The target is a bacterial DNA-binding protein of the MmcQ/YjbR family: MDQEDVRRHCLRKRGKITEEFPFDEEVLVYKVHGKIFLLTNVDELPLSMNLKCDPERAVELRERYAAVRPGYHMHKKHWNTVTADGTVPDDVLYGLIDHSYDEVVKGLPAAVRKGLESGRTPQSRNSHETPKRTLRS

The starting binder is a nanobody (VHH): QVQLVETGGGLVQAGGSLRLSCATSGFISDVYVMGWYRQAPGKERELVASIYYDGVPKYADSVKGRFTISRDNAKNTISLEMNSLKPDDTAVYYCNIFDLDGLDNENWGQGTQVTVSS

Folding the sequences together gives this model.
């Protein structure tokens, strides 16, 4: 998994998806309706991602995978740093991105959240390069 | 929206010191990263120093060893201690914050002018 794989997966997500460098030129941020669900330093190798996680699941993942650590620079209860170093299968890494997106969506206003949930196909429905079609377009 | 007010700028001779302060309208204890930026006439705004949630600072090479960023969560303030000032440090200095709830940093304040004379 590389930066382009991450970009493609994030941009497929339903809702208003943005890709930004909001505070420097190194940290790339993916947002859904203005809320962050993935941060990555584009100059860092191997690829590393900060992802939101349910607190109990975050602890379990850190125990299971050495590549999953408490969120670097952030509140460690809700965030993991996940490294794509080859020790975690790519399908698990994509699942962690999806979990982060889902956890962030839970915090959205109810009207927005309901629009995202009710318009849902099994999961791949935001395959187009513009996020706007995913808002029940 | 968080409001940001920069203070502490002024005119100082080369080799002098200033302390900039940034007051915020909201709590900063959970903010992911806070930074000081500067913009000289005819140049792009650049990040000078940042400080993360865990207190780890980062500095531009041009100021490393001369500037110190700090945060005071109880007072909702961010500070920049500037020592050994050079004429090239002349700029308008801005603070900004970025949280994980997607705070939009496009709402820059007016900044504070720092002028370093030779």
């Amino acid at each position: 998994m590389d930066q382009e794989d991450v970009r493609r997966h994030c941009l497929r997500k339903r809702g208003k998806i943005t890709e930004e460098f909001p505070f420097d030129e190194e940290v790339l941020v993916y947002k859904v309706h203005g809320k962050i669900f993935l941060l990555t330093n584009v100059d860092e190798l191997p690829l590393s991602m900060n992802l939101k996680c349910d607190p109990e699941r975050a602890v379990e993942l850190r125990e299971r995978y050495a590549a999953v650590r408490p969120g670097y620079h952030m509140h460690k209860k809700h965030w993991n740093t996940v490294t794509a170093d080859g020790t975690v299968p790519d399908d698990v890494l994509y699942g962690l991105i999806d979990h982060s997106y889902d956890e962030v969506v839970k915090g959205l206003p109810a009207a927005v959240r309901k629009g995202l949930e009710s318009g849902r196909t099994p999961q791949s429905r935001n395959s187009h390069e513009t996020p706007k079609r995913t808002l029940r377009s | 929206q968080v409001q940001l007010v920069e203070t502490g700028g002024g005119l100082v001779q080369a080799g002098g010191s200033l302390r900039l302060s940034c007051a915020t309208s909201g709590f900063i204890s959970d903010v992911y990263v806070m930074g000081w930026y500067r913009q000289a006439p005819g140049k792009e705004r650049e990040l000078v120093a940042s400080i993360y949630y865990d207190g780890v600072p980062k500095y531009a090479d041009s100021v490393k060893g001369r500037f110190t960023i700090s945060r005071d969560n109880a007072k909702n303030t961010i500070s920049l201690e500037m020592n050994s000032l050079k004429p090239d440090d002349t700029a308008v200095y801005y603070c900004n914050i970025f949280d994980l709830d997607g705070l939009d940093n496009e709402n820059w304040g007016q900044g504070t002018q720092v002028t370093v004379s030779s």

Residues are numbered sequentially along each chain, not by an antibody scheme. The site combines target strands, carrying K31, K35, I36, L39, K52 and W79, with loops that include P22 to E26 and Y72 to H75. All three binder CDRs reach it, and framework Y37 hydrogen-bonds to the backbone of target F23. Every structure and binding outcome here is a computed prediction, untested by experiment. Each mutant is made from, and compared with, the incumbent, the best design so far.

## Leucine at 50

What does S50L do in CDR2, where the binder's serine makes no steady contact with the target? The mutant is a better predicted binder and becomes the incumbent. L50 packs against target D24, while binder F98 loses contact with P22 and I36. The longer side chain probably fills space that serine leaves empty.

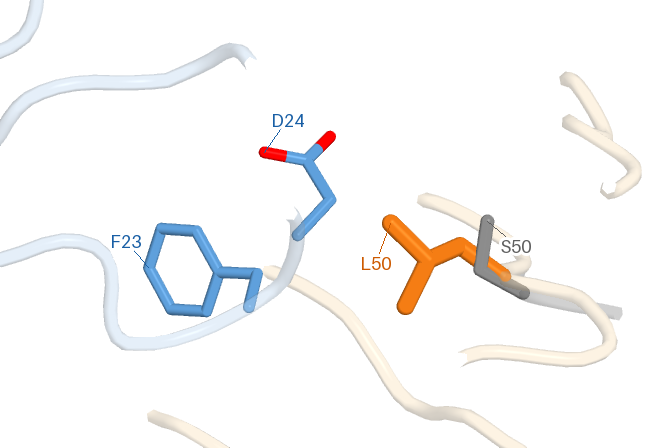
S50L near target F23 and D24, with the old side chain gray, the new one orange and target residues blue. Each close-up shows one of several predicted models, with close polar atoms joined by dashes; only those that persist from model to model count as bonds in the text.

## Positions 32, 52 and 100

What happens when Y32N, Y52L and L100F are combined? Binder Y32 lies against target F23, L39, H73 and M74, Y52 against H73, and L100 against L39, M74 and W79. Predicted affinity decreases sharply. No reliable pose emerges, and no single substitution can be blamed, though removing two aromatic rings while enlarging a leucine plausibly spoils the fit.

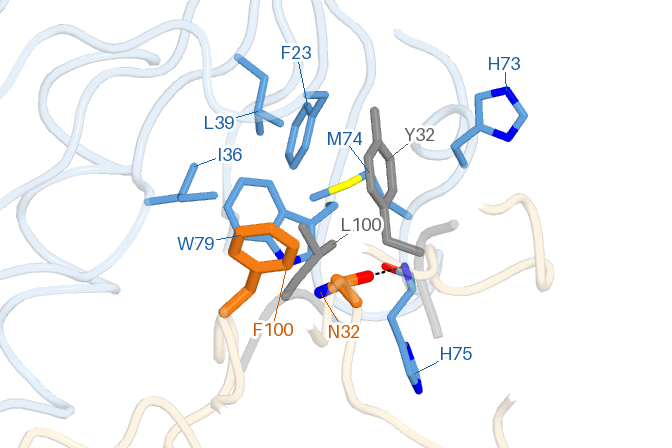
Y32N and L100F with target F23, I36, L39, H73, M74, H75 and W79.

## Histidine at 100

How does L100H fare, replacing the CDR3 leucine that rests on target L39, M74 and W79? It is disfavored by the calculation. Histidine keeps M74 and W79, packs on H75 and hydrogen-bonds to its backbone, but loses L39. A polar ring seems a poor exchange for leucine on this hydrophobic patch.

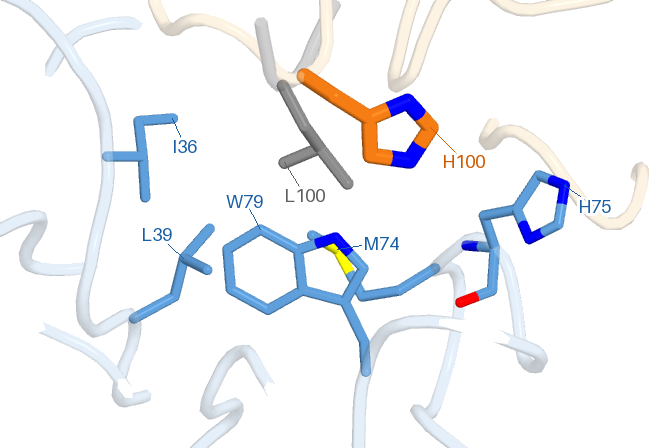
L100H with target I36, L39, M74, H75 and W79.

## Phenylalanine at 32, 54 and 103

What follows from Y32F, D54F and L103F together? Binder Y32 contacts target F23, L39, H73 and M74, D54 packs and hydrogen-bonds with H73, and L103 grazes K31 and G34. This mutant is a much poorer predicted binder. The model cannot place it confidently, so lost polar groups and added bulk remain inseparable suspects.

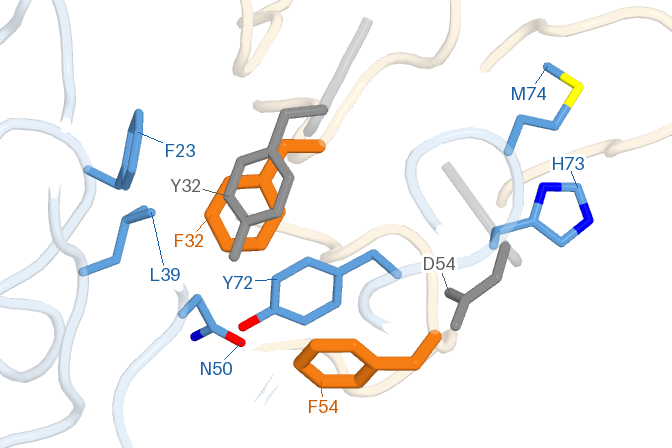
Y32F and D54F with target F23, L39, N50, Y72, H73 and M74.

## Histidine at 54

What does D54H do to the CDR2 aspartate that packs and hydrogen-bonds with target H73? Predicted affinity decreases. H54 still lies against H73, but the hydrogen bond is gone, suggesting that the carboxylate is a better partner for the target's imidazole than a second imidazole is.

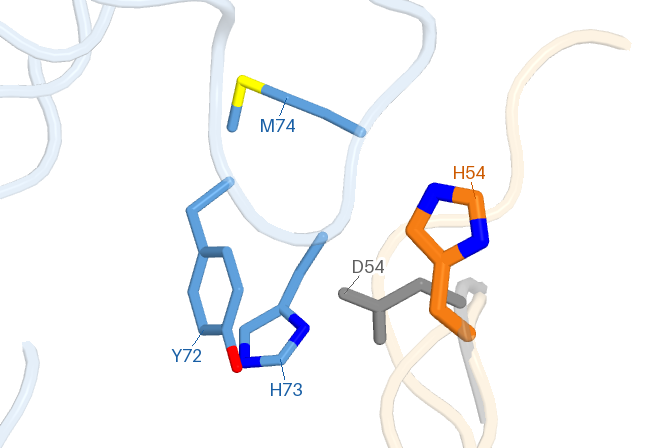
D54H with target Y72, H73 and M74.

## Methionine at 33

How does V33M affect the design, given that this CDR1 valine sits against target F23? The mutant is a poorer predicted binder. Methionine keeps F23, and binder Y37 and L100 gain contacts with L135 and I36, respectively. However, binder D104 loses its salt bridge to K31, along with its unfavorable closeness to E20. The longer side chain may disturb the fit beyond its own position.

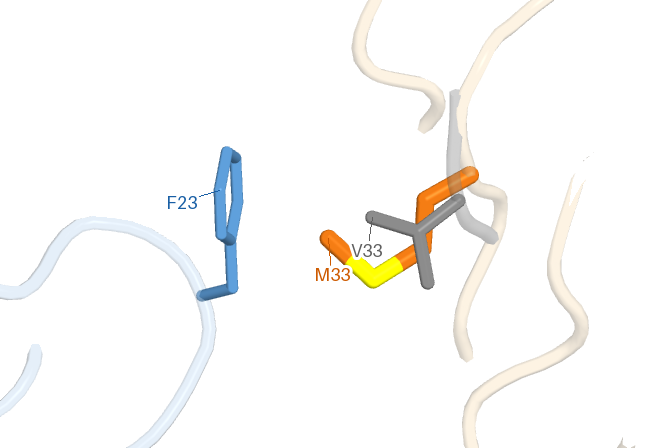
V33M beside target F23.

## Positions 53, 102 and 103

What comes of combining Y53R, G102A and L103I? Binder Y53 packs on target M74 and H75 and hydrogen-bonds to H75, while G102 only brushes K35, and L103 brushes K31 and G34. The calculation favors this mutant, and all three substitutions enter the incumbent.

R53 retains only packing on H75, and A102 lightly touches G34 and K35. I103 settles against G34, K35 and P109, and binder Y37 reaches L135. Closer CDR3 packing is a plausible reason, but this mutant alone cannot divide the credit.

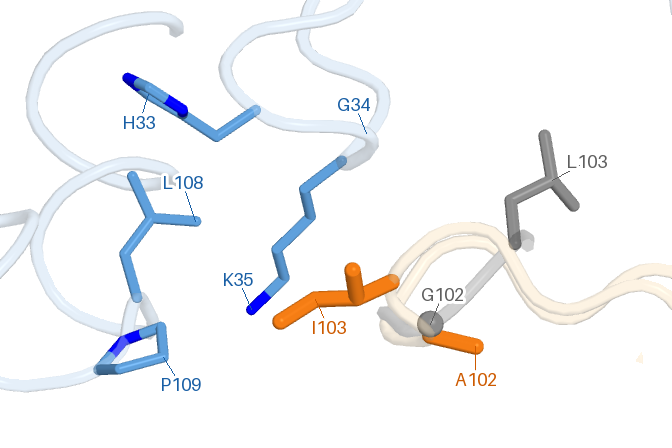
L103I and G102A with target H33, G34, K35, L108 and P109, the old binder overlaid on the new pose.

## Arginine at 56

What is the effect of V56R, at a CDR2 valine that leans on target H73? It is disfavored by the calculation. Arginine gives up H73 and makes only a glancing contact with Y72. The long, charged side chain apparently finds nothing to replace the lost packing.

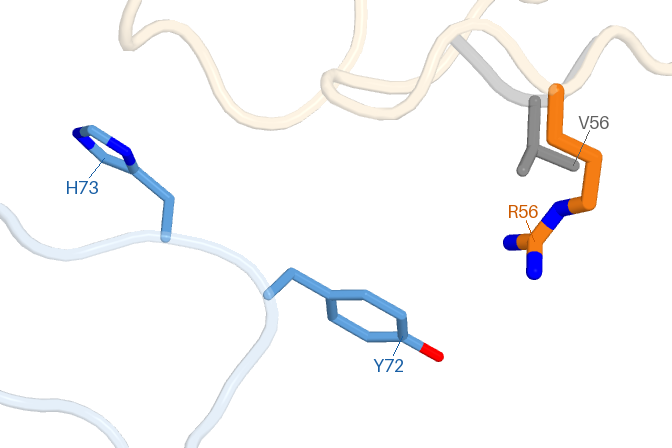
V56R with target Y72 and H73.

## Leucine at 106

What does E106L do in CDR3, where the binder's glutamate forms a salt bridge with target R136? Predicted affinity is essentially unchanged, and the incumbent stays. Leucine just skims R136 and S137. The bridge seems to contribute little, perhaps because it involves the very end of the target chain.

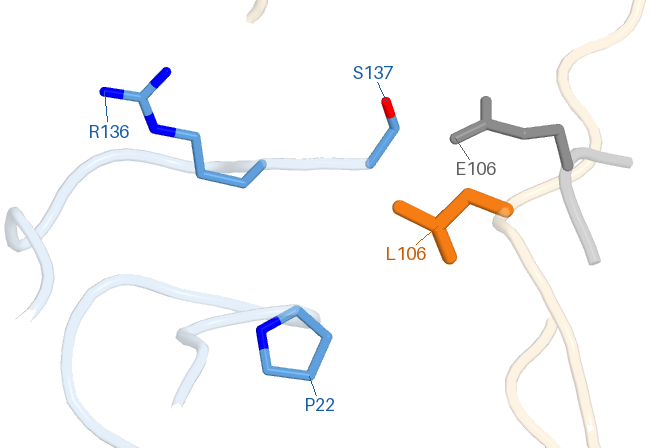
E106L with target P22, R136 and S137.

## Tyrosine at 56

How does V56Y compare with the binder valine that packs on target H73? The calculation has no clear preference, so valine remains. Tyrosine also packs on H73. Taken with the arginine mutant, this suggests that keeping the contact matters more than side-chain size.

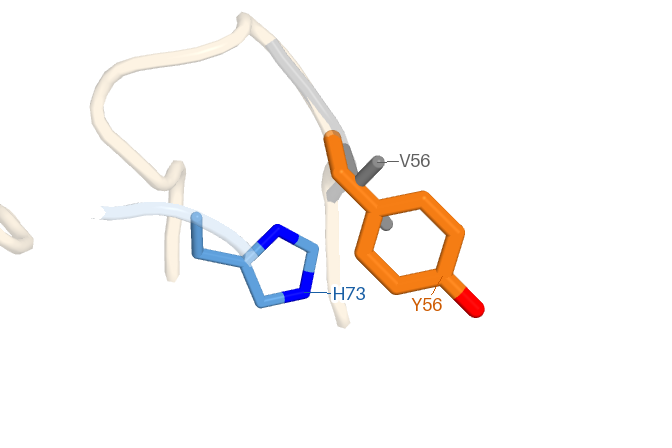
V56Y beside target H73.

## Lysine at 106

What if E106K reverses the charge of the binder glutamate paired with target R136? Predicted affinity stays about level, and the incumbent is retained. K106 puts a positive charge near R136 without evident cost, further suggesting that this pairing is peripheral.

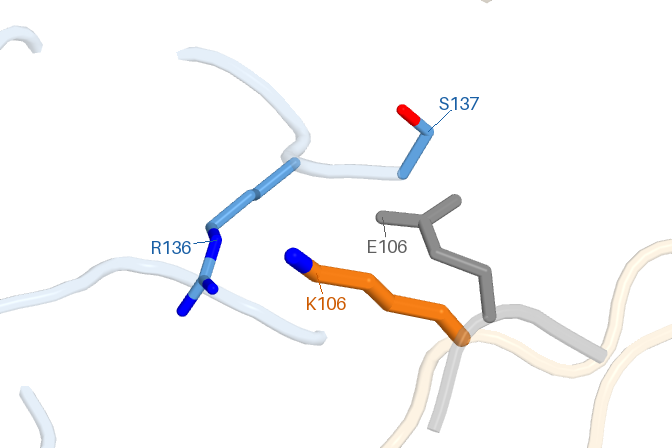
E106K with target R136 and S137.

## Phenylalanine at 50

What does L50F do where the binder's leucine meets target D24? The mutant is strongly disfavored by the calculation. Phenylalanine packs on both F23 and D24, but binder Y37 loses its hydrogen bond to the F23 backbone. The ring may be too bulky to let this target loop sit properly against the framework.

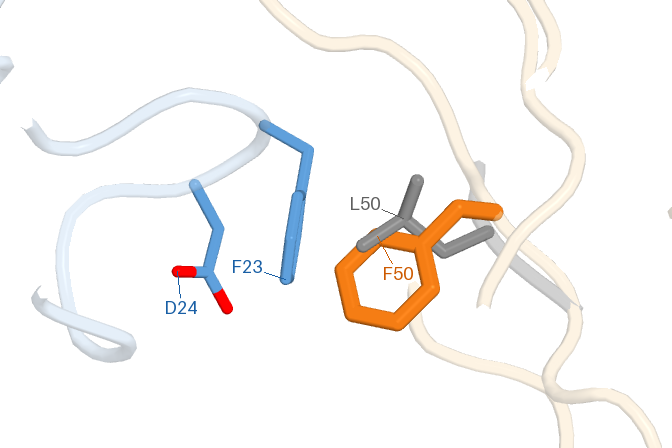
L50F with target F23 and D24.

## Glutamine at 103

How does the design respond to I103Q, replacing the CDR3 isoleucine that lies against target G34, K35 and P109? Predicted affinity decreases greatly. The pose shifts, and glutamine packs on K35 and I36, hydrogen-bonding to the I36 backbone.

Binder F98 gains I36, but Y37 loses its bond to F23, and D101 trades its salt bridge with K52 for a hydrogen bond to W79. The nonpolar isoleucine probably helps hold an arrangement that these new contacts cannot match.

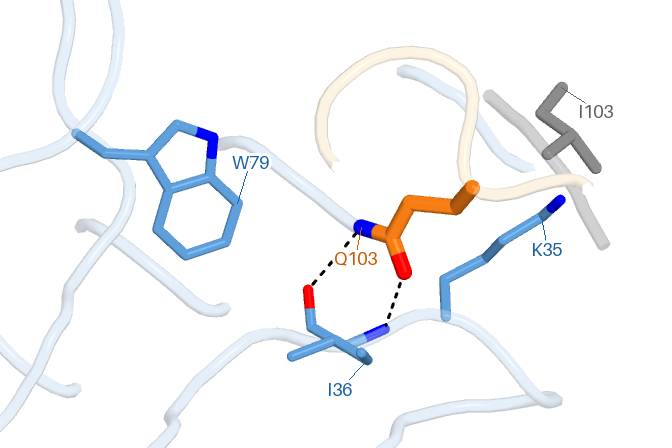
I103Q with target K35, I36 and W79, the old binder superimposed on the new pose.

## Isoleucine at 50

What happens with L50I, which swaps the binder leucine on target D24 for its isomer? This is a poorer predicted binder. Isoleucine makes only faint contact with F23 and D24. Branching nearer the backbone probably keeps it from filling the space as leucine does.

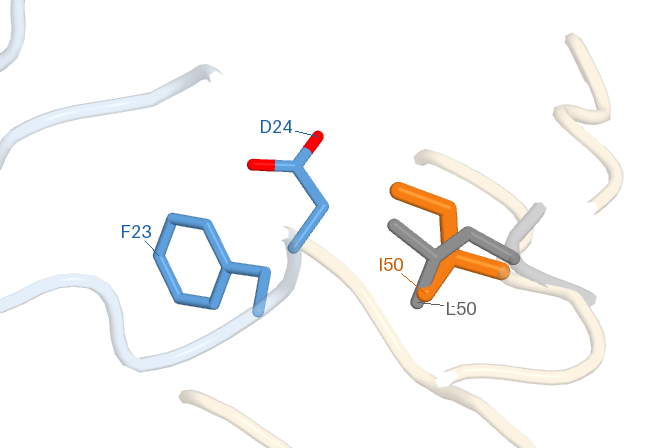
L50I with target F23 and D24.

## Tyrosine at 53

What does R53Y do, returning the original residue to a CDR2 position where arginine packs on target H75? Predicted affinity increases, and this mutant becomes the incumbent. Tyrosine covers M74 as well as H75, although binder Y32 loses H73. The flat ring seems to suit this loop better. The earlier three-substitution gain therefore appears to come from G102A, L103I or both, despite Y53R.

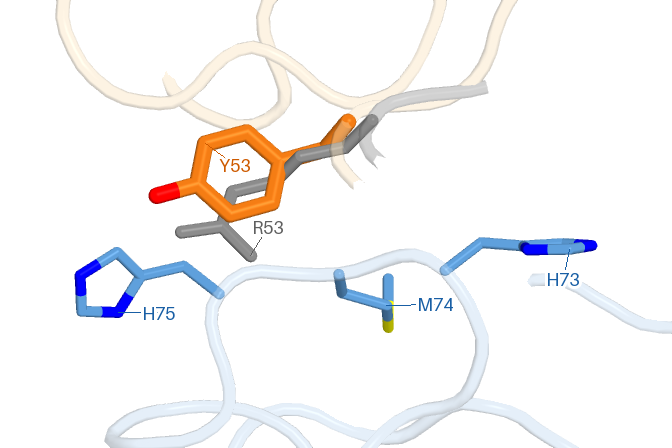
R53Y with target H73, M74 and H75.

## Serine at 32

What is the result of Y32S, at the CDR1 tyrosine spanning target F23, L39 and M74? The mutant is a far poorer predicted binder. Serine holds no lasting contact, and the pose moves. Binder Y37 loses its bond to F23, Y53 leaves M74, D54 switches its hydrogen bond to the H73 backbone, and D30 meets H75. The large ring likely anchors the binder between the two target loops.

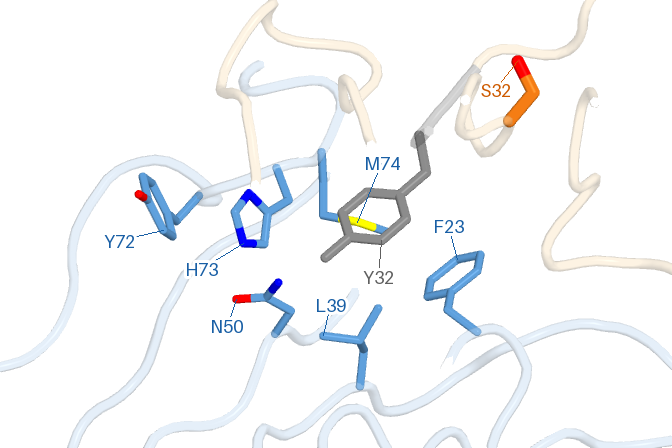
Y32S with target F23, L39, N50, Y72, H73 and M74.

## Methionine at 52

How does Y52M fare, replacing a CDR2 tyrosine that rests on target H73? The calculation strongly disfavors it. Methionine still packs on H73, and binder Y32 and Y53 now touch that histidine too. These contacts do not explain the drop, though a flexible chain may support H73 less well than a rigid ring.

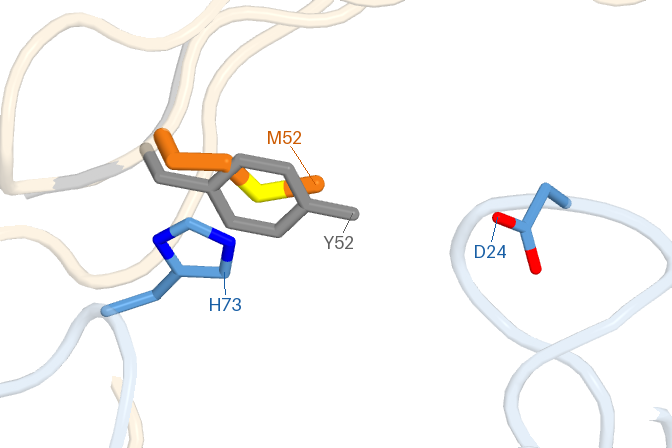
Y52M with target D24 and H73.

## Phenylalanine at 52

What does Y52F do, removing just the hydroxyl from the binder tyrosine on target H73? Predicted affinity decreases, though less than with methionine. Phenylalanine preserves the H73 packing. Both ring and hydroxyl thus seem to matter, but no observed contact in the model accounts for the hydroxyl's role.

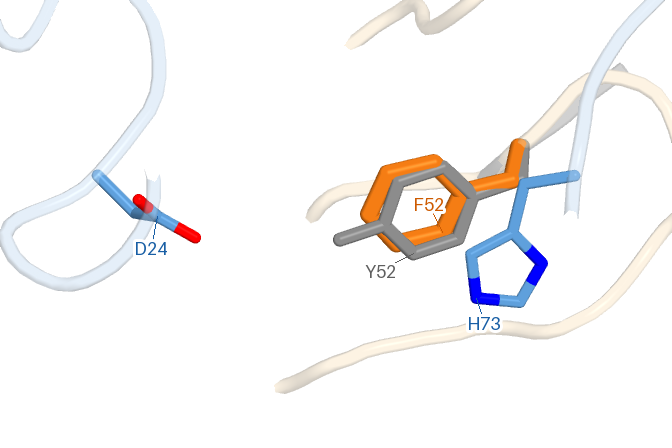
Y52F with target D24 and H73.

## The resulting design

The best design overall carries S50L, G102A and L103I, with the original tyrosine at 53: QVQLVETGGGLVQAGGSLRLSCATSGFISDVYVMGWYRQAPGKERELVALIYYDGVPKYADSVKGRFTISRDNAKNTISLEMNSLKPDDTAVYYCNIFDLDAIDNENWGQGTQVTVSS

It is a far better predicted binder than the starting nanobody, and its interface is modelled with confidence.

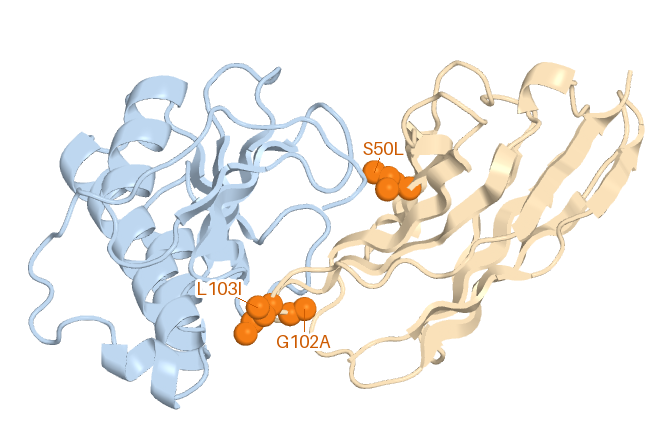
The final complex, with the target pale blue, the binder pale orange and side chains that differ from the start as orange spheres.

## What this target wants

The predictions favor hydrophobic cover for target F23, I36, L39, M74 and W79, supplied by the binder's large Y32 and aliphatic L100, with V33 and F98 also against F23. Beside target F23 and D24, they prefer leucine at binder position 50 to serine, isoleucine or phenylalanine. Along target H73 to H75, they favor tyrosines at 52 and 53, a hydrogen-bonding aspartate at 54, and valine or tyrosine at 56. Nonpolar I103 suits target G34, K35 and P109.

The favored design also has salt bridges from binder K58 to D24 and E26, D101 to K52, and D104 to K31, though these residues are never substituted. Binder position 106 tolerates acidic, basic and nonpolar side chains alike.

The calculations argue against small or polar replacements at 32, polar ones at 100 and 103, methionine at 33 or 52, and arginine at 53 or 56. Several of the largest predicted losses coincide with breaking the hydrogen bond from binder Y37 to the F23 backbone, so it appears worth preserving even when a substitution offers new contacts.